A minibinder against a bacterial ferritin

The starting design is a helical minibinder of 85 residues that lies against a ferritin from Gammaproteobacteria, mainly through its second and third helices. All structures and binding effects described here are computed predictions, not measurements.

Target sequence: MLKTDMIDKLNEQMNLELYSSLLYQQMSAWCSYHSFEGAAAFLRRHAQEEMTHMQRLFDYLTDTGSLPRINAIASPFAEYASLDELFRQTYEHEQLINAKK

Starting design: DRLEKVKEILEKLYELFKENPDLFKEIAKEEDPKEAIREVLKIFALREFKLGPDEDSREVMEDVKRELEEDDELIEKLEEIIKSR

Here is the predicted structure of the unmutated complex.
Amino acid sequence: MLKTDMIDKLNEQMNLELYSSLLYQQMSAWCSYHSFEGAAAFLRRHAQEEMTHMQRLFDYLTDTGSLPRINAIASPFAEYASLDELFRQTYEHEQLINAKK
Amino acid sequence: DRLEKVKEILEKLYELFKENPDLFKEIAKEEDPKEAIREVLKIFALREFKLGPDEDSREVMEDVKRELEEDDELIEKLEEIIKSR
Repeated sequence: MLKTDMIDKLNEQMNLELYSSLLYQQMSAWCSYHSFEGAAAFLRRHAQEEMTHMQRLFDYLTDTGSLPRINAIASPFAEYASLDELFRQTYEHEQLINAKK
Repeated sequence: DRLEKVKEILEKLYELFKENPDLFKEIAKEEDPKEAIREVLKIFALREFKLGPDEDSREVMEDVKRELEEDDELIEKLEEIIKSR
């Protein structure tokens, strides 16, 4: 039984997963551009996992009779001074997502 | 119970470390290799173990972070493994 506040929470989580997927995809592109192929593969895999998580929430909302809503998406940050900085920002993003659960 | 969960997470982090050799070789060349290793392991912890929002789960994750920050011997061993590959 889906209540309105549960629908809103699931839709918000779906949008967070989508944004995270795009962020990690952008980070992976930066890594490949700078020849960090191990980091690029790591981040690309995580982008794919986030998209899968987003799709599962999307499908659950649809299957239970709700209309999923994709919100406006901010452009992911694309410039990093170093691989260290990139992973520092990745860690901060993961902490933010964990706090919203 | 909590101690056992912390140990389980640390064992899984070691497995993820072993599964990503190119990543760790790349971060070990950074200006502060030990801190970079700690950051990536903390990312693994947050991603692979999506614990609930309850107090016990938060305490488990804080204990894992503390072990990664405070166990210099562990991080030194991981750095040595990376350099030996």

Binder residues L23, I27, V40, I43 and F44 cover a hydrophobic patch around target F42 and F87, while K42 and L46 rest on target Y91. On one side, binder E26 hydrogen-bonds to the backbone of target E37, G38 and A39. On the other, binder R47 forms salt bridges with target E49, E50 and E94. Below, residues belong to the binder unless marked as the target's. Each mutant is built on the working design, the best so far, and compared with it.

The first mutant carries L23->K, I27->K and F44->R. L23 touches target A39, F42 and F87, I27 touches target L83 and F87, and F44 touches target F42. The mutant shows a large predicted loss of affinity, and no reliable pose emerges. Burying positive charges against a nonpolar surface is probably too costly.

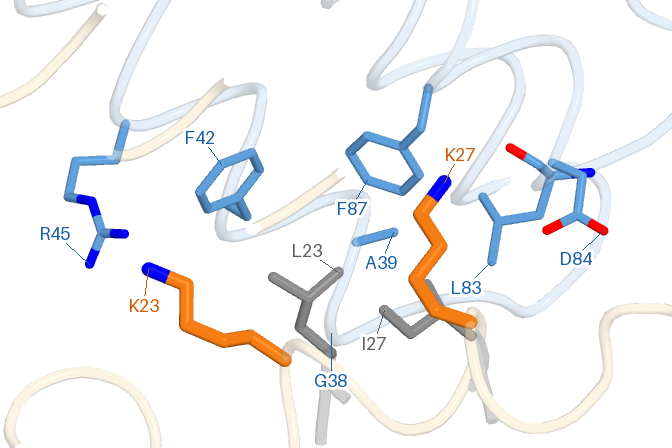
L23->K and I27->K laid onto the earlier pose near target F42, L83 and F87, with old side chains gray, new ones orange and target residues blue. The close-ups each come from a single predicted structure, whose polar contacts are dashed; a bond that most other predictions lack is treated as absent in the text.

The next mutant combines Y14->E, I27->V and K50->R. Y14 has no steady target contact, I27 lies on target L83 and F87, and K50 grazes target H53 and K101. Together the changes boost predicted binding, and this becomes the working design. E14 stays off the interface, V27 keeps target F87, and R50 lies on target I97 and forms salt bridges with target E50 and E94. Arginine's broad charged group plausibly suits this acidic patch, though its contribution is not isolated.

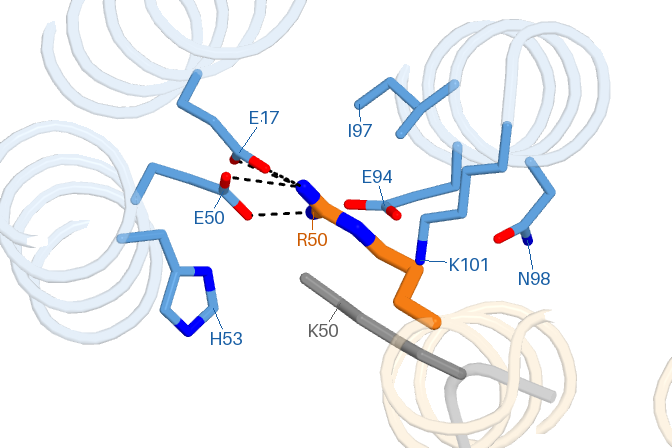
K50->R among target E50, E94 and I97.

L23->P, E39->Q and L46->F follow. L23 sits on target G38, A39, F42 and F87, E39 brushes target R88 and Y91, and L46 lies along target Y91, E94 and Q95. These changes are predicted to leave a much poorer binder, with no dependable placement. Proline may disturb the second helix, and phenylalanine may fit poorly at position 46.

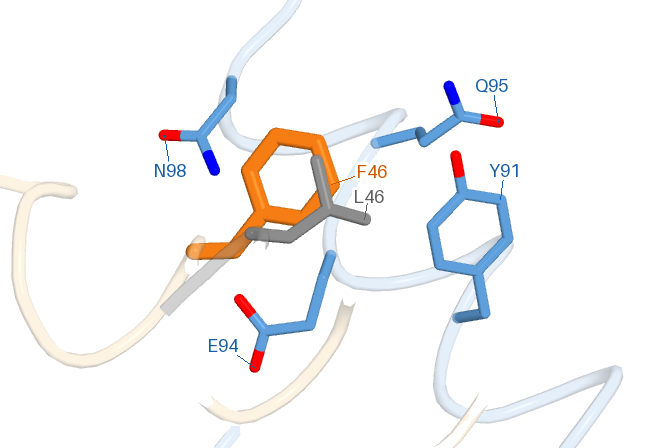
L46->F beside target Y91, E94 and Q95.

Another mutant bears E30->Q, K42->Y and R58->E. E30 rests on target L83 and D84 and hydrogen-bonds to the latter's backbone, K42 lies on target Y91, and R58 skims target N98, A99 and K101. The mutant is expected to engage the target far less tightly than the working design, and its pose is uncertain. A rigid ring at 42 or the charge reversal at 58 could be responsible.

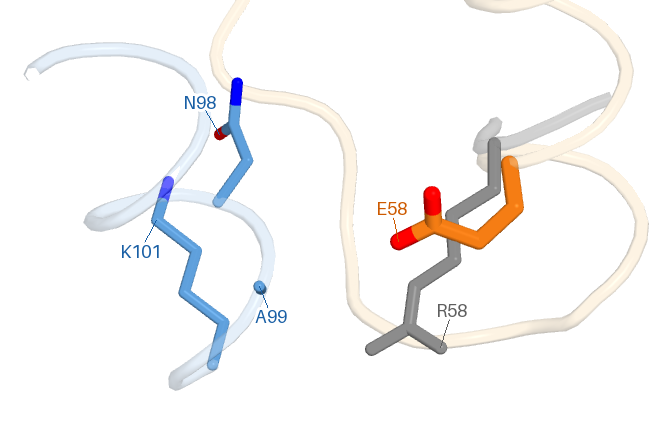
R58->E laid onto the earlier pose near target N98, A99 and K101.

Next come I43->L, L46->D and R58->Y. I43 nestles against target F87, T90 and Y91, L46 against target Y91, E94 and Q95, and R58 only grazes the area around target N98. The combination likely loses heavily on predicted binding and yields no convincing complex. Aspartate is the main suspect, since it removes a nonpolar contact and brings negative charge toward target E94.

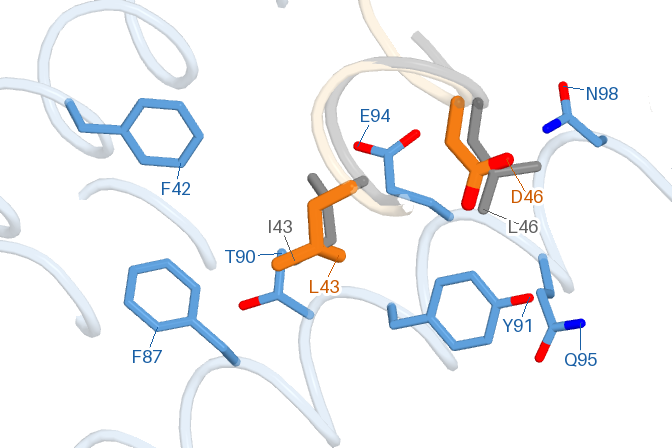
I43->L and L46->D laid onto the earlier pose near target F87, Y91 and E94.

L23->A and L46->I alter the leucines facing target F42 and F87 and target Y91, respectively. This mutant shows a large loss of computed affinity and cannot be placed with confidence. Alanine covers less surface, and isoleucine branches closer to the backbone than leucine, so the pair may loosen both ends of the hydrophobic contact.

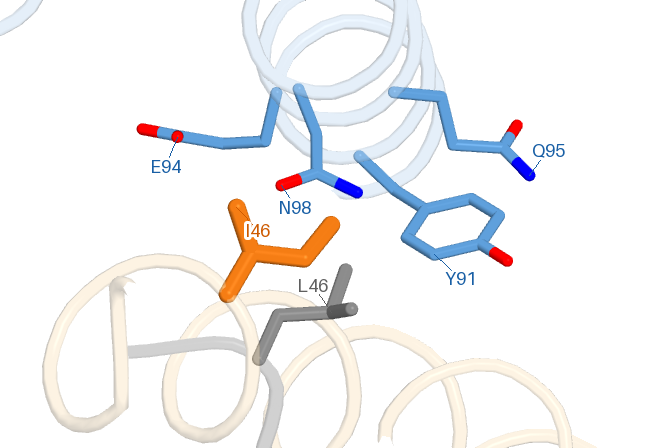
L46->I beside target Y91, E94 and Q95.

The following mutant has D32->N and E39->T. D32, in a loop, has no steady contact, and E39 just reaches target R88 and Y91. These changes greatly boost predicted binding and are carried into the working design. N32 still makes no steady contact, but T39 settles on target F87, and I43 now also reaches target F42. A short, uncharged side chain may let the third helix sit closer to the aromatic patch. Removing two negative charges could also help, so neither change takes sole credit.

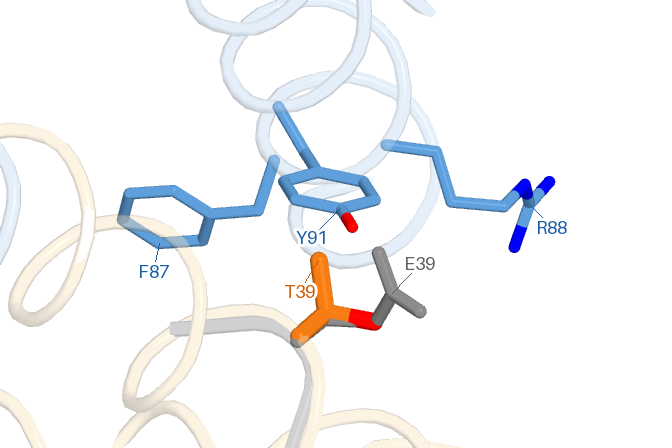
E39->T near target F87, R88 and Y91.

Now consider N20->Y, E26->Q and R50->W. N20 hydrogen-bonds to target R45, E26 to the backbone of target E37, G38 and A39, and R50 pairs with target E50. The changes are predicted to leave a poorer binder. Y20 keeps its hydrogen bond and adds contact with target F42, but Q26 loses the bond to target E37. W50 gives up the salt bridge for a hydrogen bond to target N98 and contact with target K101. The charged originals probably suit their sites better: a carboxylate can accept several backbone hydrogen bonds, and arginine complements acidic neighbors.

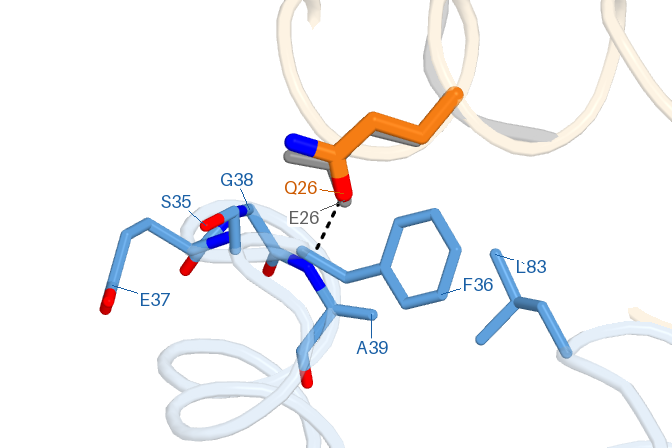
E26->Q beside target F36, E37, G38 and A39.

L23->I, T39->Q and K42->F replace residues that touch target F42 and F87, target F87, and target Y91, in that order. The mutant is modelled to engage the target much less tightly, without a trustworthy pose. Glutamine may undo the close fit at 39. An aromatic ring at 42 also appears again in a poor mutant, although never as the only change.

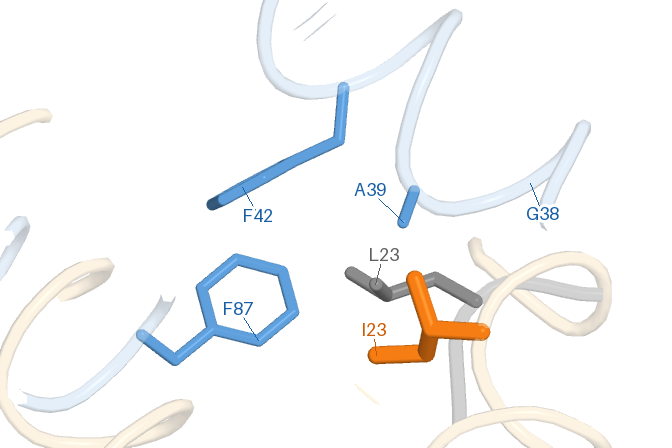
L23->I laid onto the earlier pose near target G38, A39, F42 and F87.

The next set is L23->H, I43->R and L46->A. L23 and I43 both contact target F42 and F87, while I43 and L46 share target Y91. The set likely loses by a wide margin on predicted binding, and no clear pose is found. Arginine probably cannot be buried at the center of this patch, and the other changes remove further nonpolar contact.

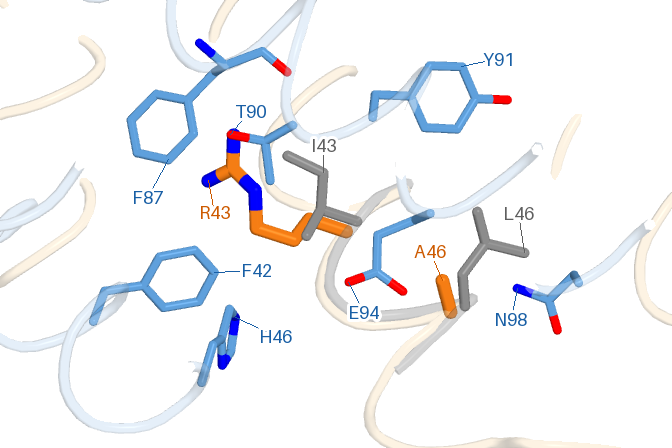
I43->R and L46->A laid onto the earlier pose near target F42, F87 and Y91.

D22->E, L23->A and E30->Q are then combined. D22 brushes target G38, L23 spans target G38, A39, F42 and F87, and E30 lies on target L83 and D84. The mutant shows essentially no change in predicted affinity and is not kept. E22 and Q30 retain the old contacts. A23 touches only target G38 and F42, while L16, N20 and V40 move onto target F42, I43 leaves it, and R47 loses its salt bridge to target E94. Neighbors seem able to make up for a smaller residue at 23.

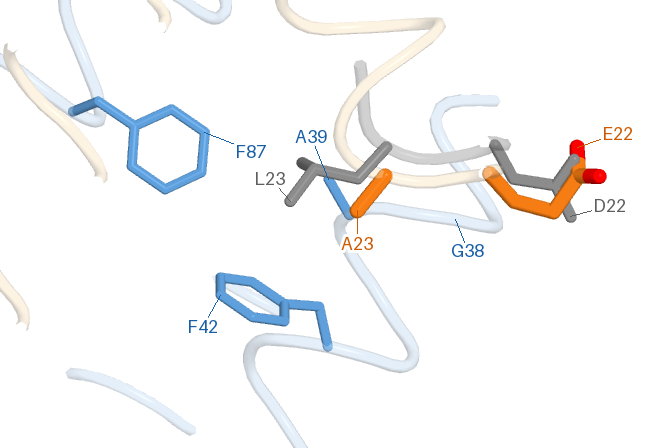
L23->A and D22->E near target G38, A39, F42 and F87.

Another mutant joins L23->A and L46->I with A36->G. The leucines contact the target's F42 and Y91 regions as before, and A36 grazes target D84. These changes reduce predicted binding. Glycine still grazes target D84, A23 retains only target G38, and E30 loses its hydrogen bond to the target D84 backbone. I46 keeps leucine's partners and adds target N98, so its contacts do not explain the loss. Still, both mutants with I46 fare worse, whereas A23 without it ties, which casts suspicion on the isoleucine.

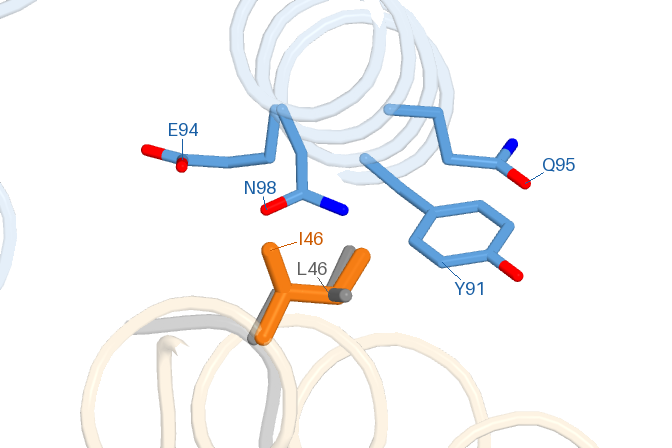
L46->I near target Y91, E94, Q95 and N98.

L23->A is next accompanied by F44->M and M61->L. L23 and F44 both contact target F42, and M61 has no steady partner. The changes are predicted to leave a better binder, which becomes the working design. A23 touches target G38 and F42, M44 keeps target F42, and L61 just reaches target N98. N20 and V40 also close on target F42 as I43 withdraws from it. A small residue paired with a flexible one may fit around that ring more comfortably, though the individual effects are unresolved.

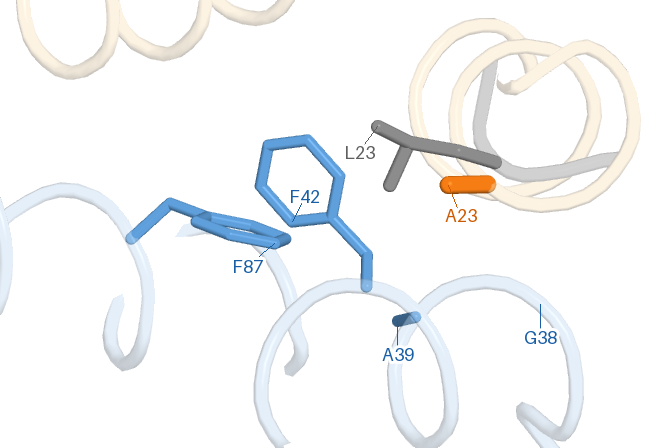
L23->A near target G38, A39, F42 and F87.

E30->K, V40->S and K42->A follow. E30 sits on target L83 and D84, V40 on target F42 and F87, and K42 on target Y91. The mutant is expected to engage the target far less tightly. The modelled binder shifts, placing K30 near the like charge of target K9, S40 at target K101 and A42 beside target M6. T39 leaves target F87, and R47 and R50 lose polar contacts. Stripping nonpolar surface from 40 and 42 probably helps unseat the binder.

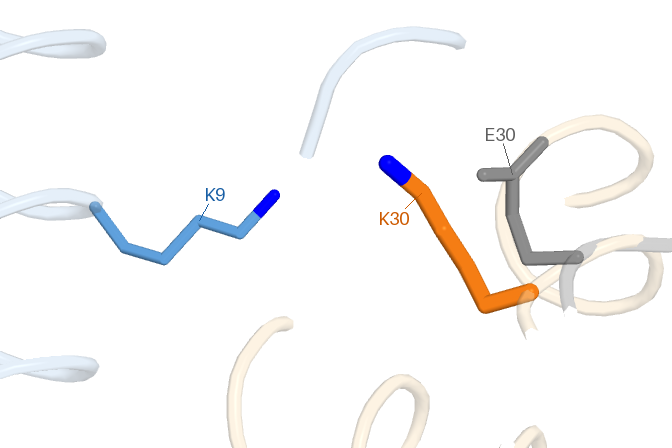
E30->K near target K9, with the old binder laid onto the new pose.

The next mutant pairs E26->Y with M44->F, a return to the starting residue. E26 holds the backbone of target E37, G38 and A39, and M44 touches target F42. The pair likely loses heavily on predicted binding. Y26 swings over to target L83 and F87, V27 loses target F87, and F44 contacts target F42 and H46. Since earlier working designs accommodate F44, the lost backbone hydrogen bonds are the likelier cause.

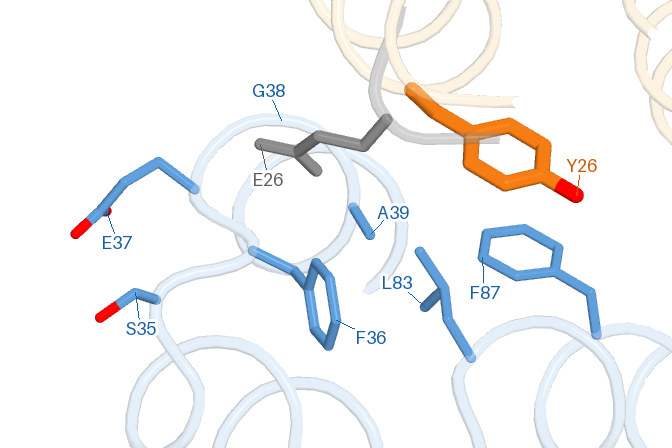
E26->Y near target E37, G38, A39, L83 and F87.

E26->R, R58->Q and L61->P are tried together. E26 binds the same stretch of target backbone, R58 now hydrogen-bonds to the backbone of target N98, and L61 grazes that residue. The mutant shows a large predicted loss of affinity and has no reliable pose. Arginine's side chain cannot accept hydrogen bonds as glutamate's does, and proline may distort the fourth helix.

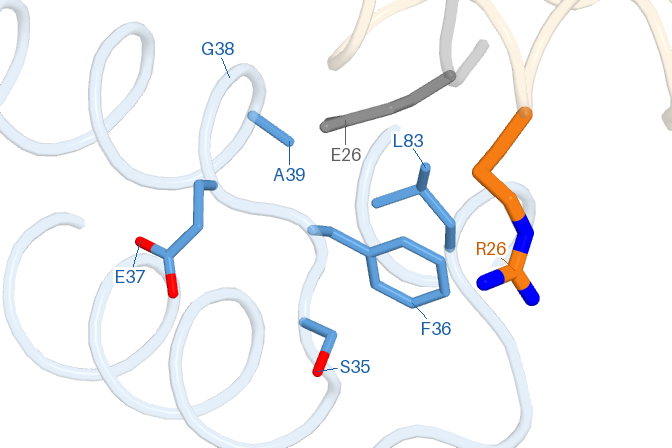
E26->R near target F36, E37, G38 and A39.

I43->Y, L46->Q and L51->T alter the third helix. I43 contacts target F87, T90 and Y91, L46 contacts target Y91, E94, Q95 and N98, and L51 lies on target H53. The changes sharply reduce predicted binding and leave the placement uncertain. Tyrosine may crowd the central site, while glutamine and threonine make nonpolar contacts more polar.

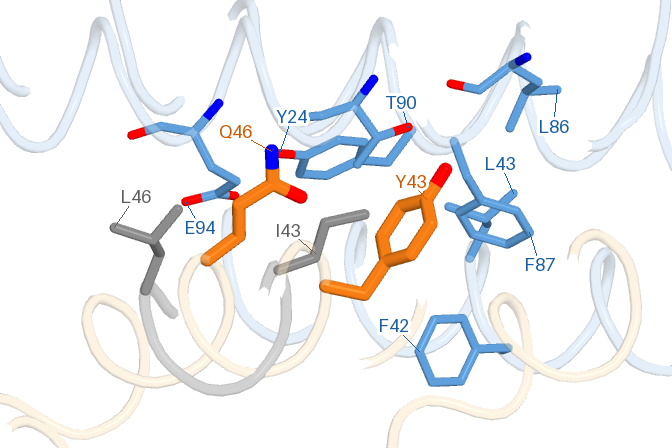
I43->Y and L46->Q laid onto the earlier pose near target F42, F87, T90 and E94.

The best design overall carries Y14->E, L23->A, I27->V, D32->N, E39->T, F44->M, K50->R and M61->L. It is predicted to bind far better than the start, with a confidently modelled interface.

Final design: DRLEKVKEILEKLEELFKENPDAFKEVAKEENPKEAIRTVLKIMALREFRLGPDEDSREVLEDVKRELEEDDELIEKLEEIIKSR

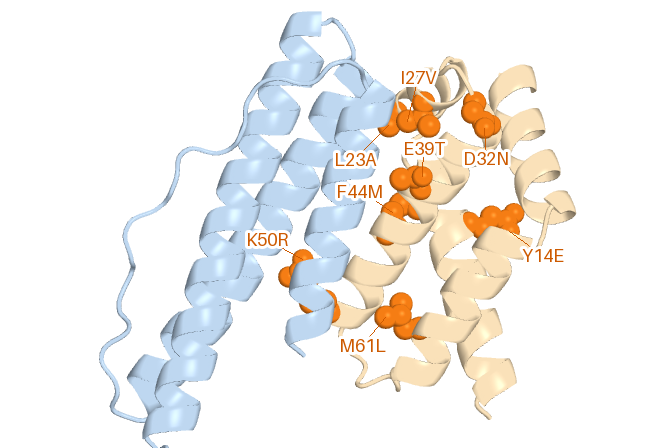
The final complex, with the target pale blue, the binder pale orange and side chains that differ from the start shown as orange spheres.

Against this ferritin, the predictions favor small or medium, largely nonpolar side chains over target F42, F87 and Y91: A23, V27, T39, V40, I43, M44 and L46. Around that core, they favor glutamate at 26 for the target's exposed backbone, lysine at 42 along target Y91, and arginines at 47 and 50 for the acidic cluster of target E17, E49, E50 and E94. Position 30 appears to accept glutamate or glutamine.

The predictions disfavor charge in the hydrophobic core, proline in the helices, aromatic rings at 42 or 43, and replacing E26 or L46. Because every mutant combines several changes, these preferences are inferences from the pattern as a whole.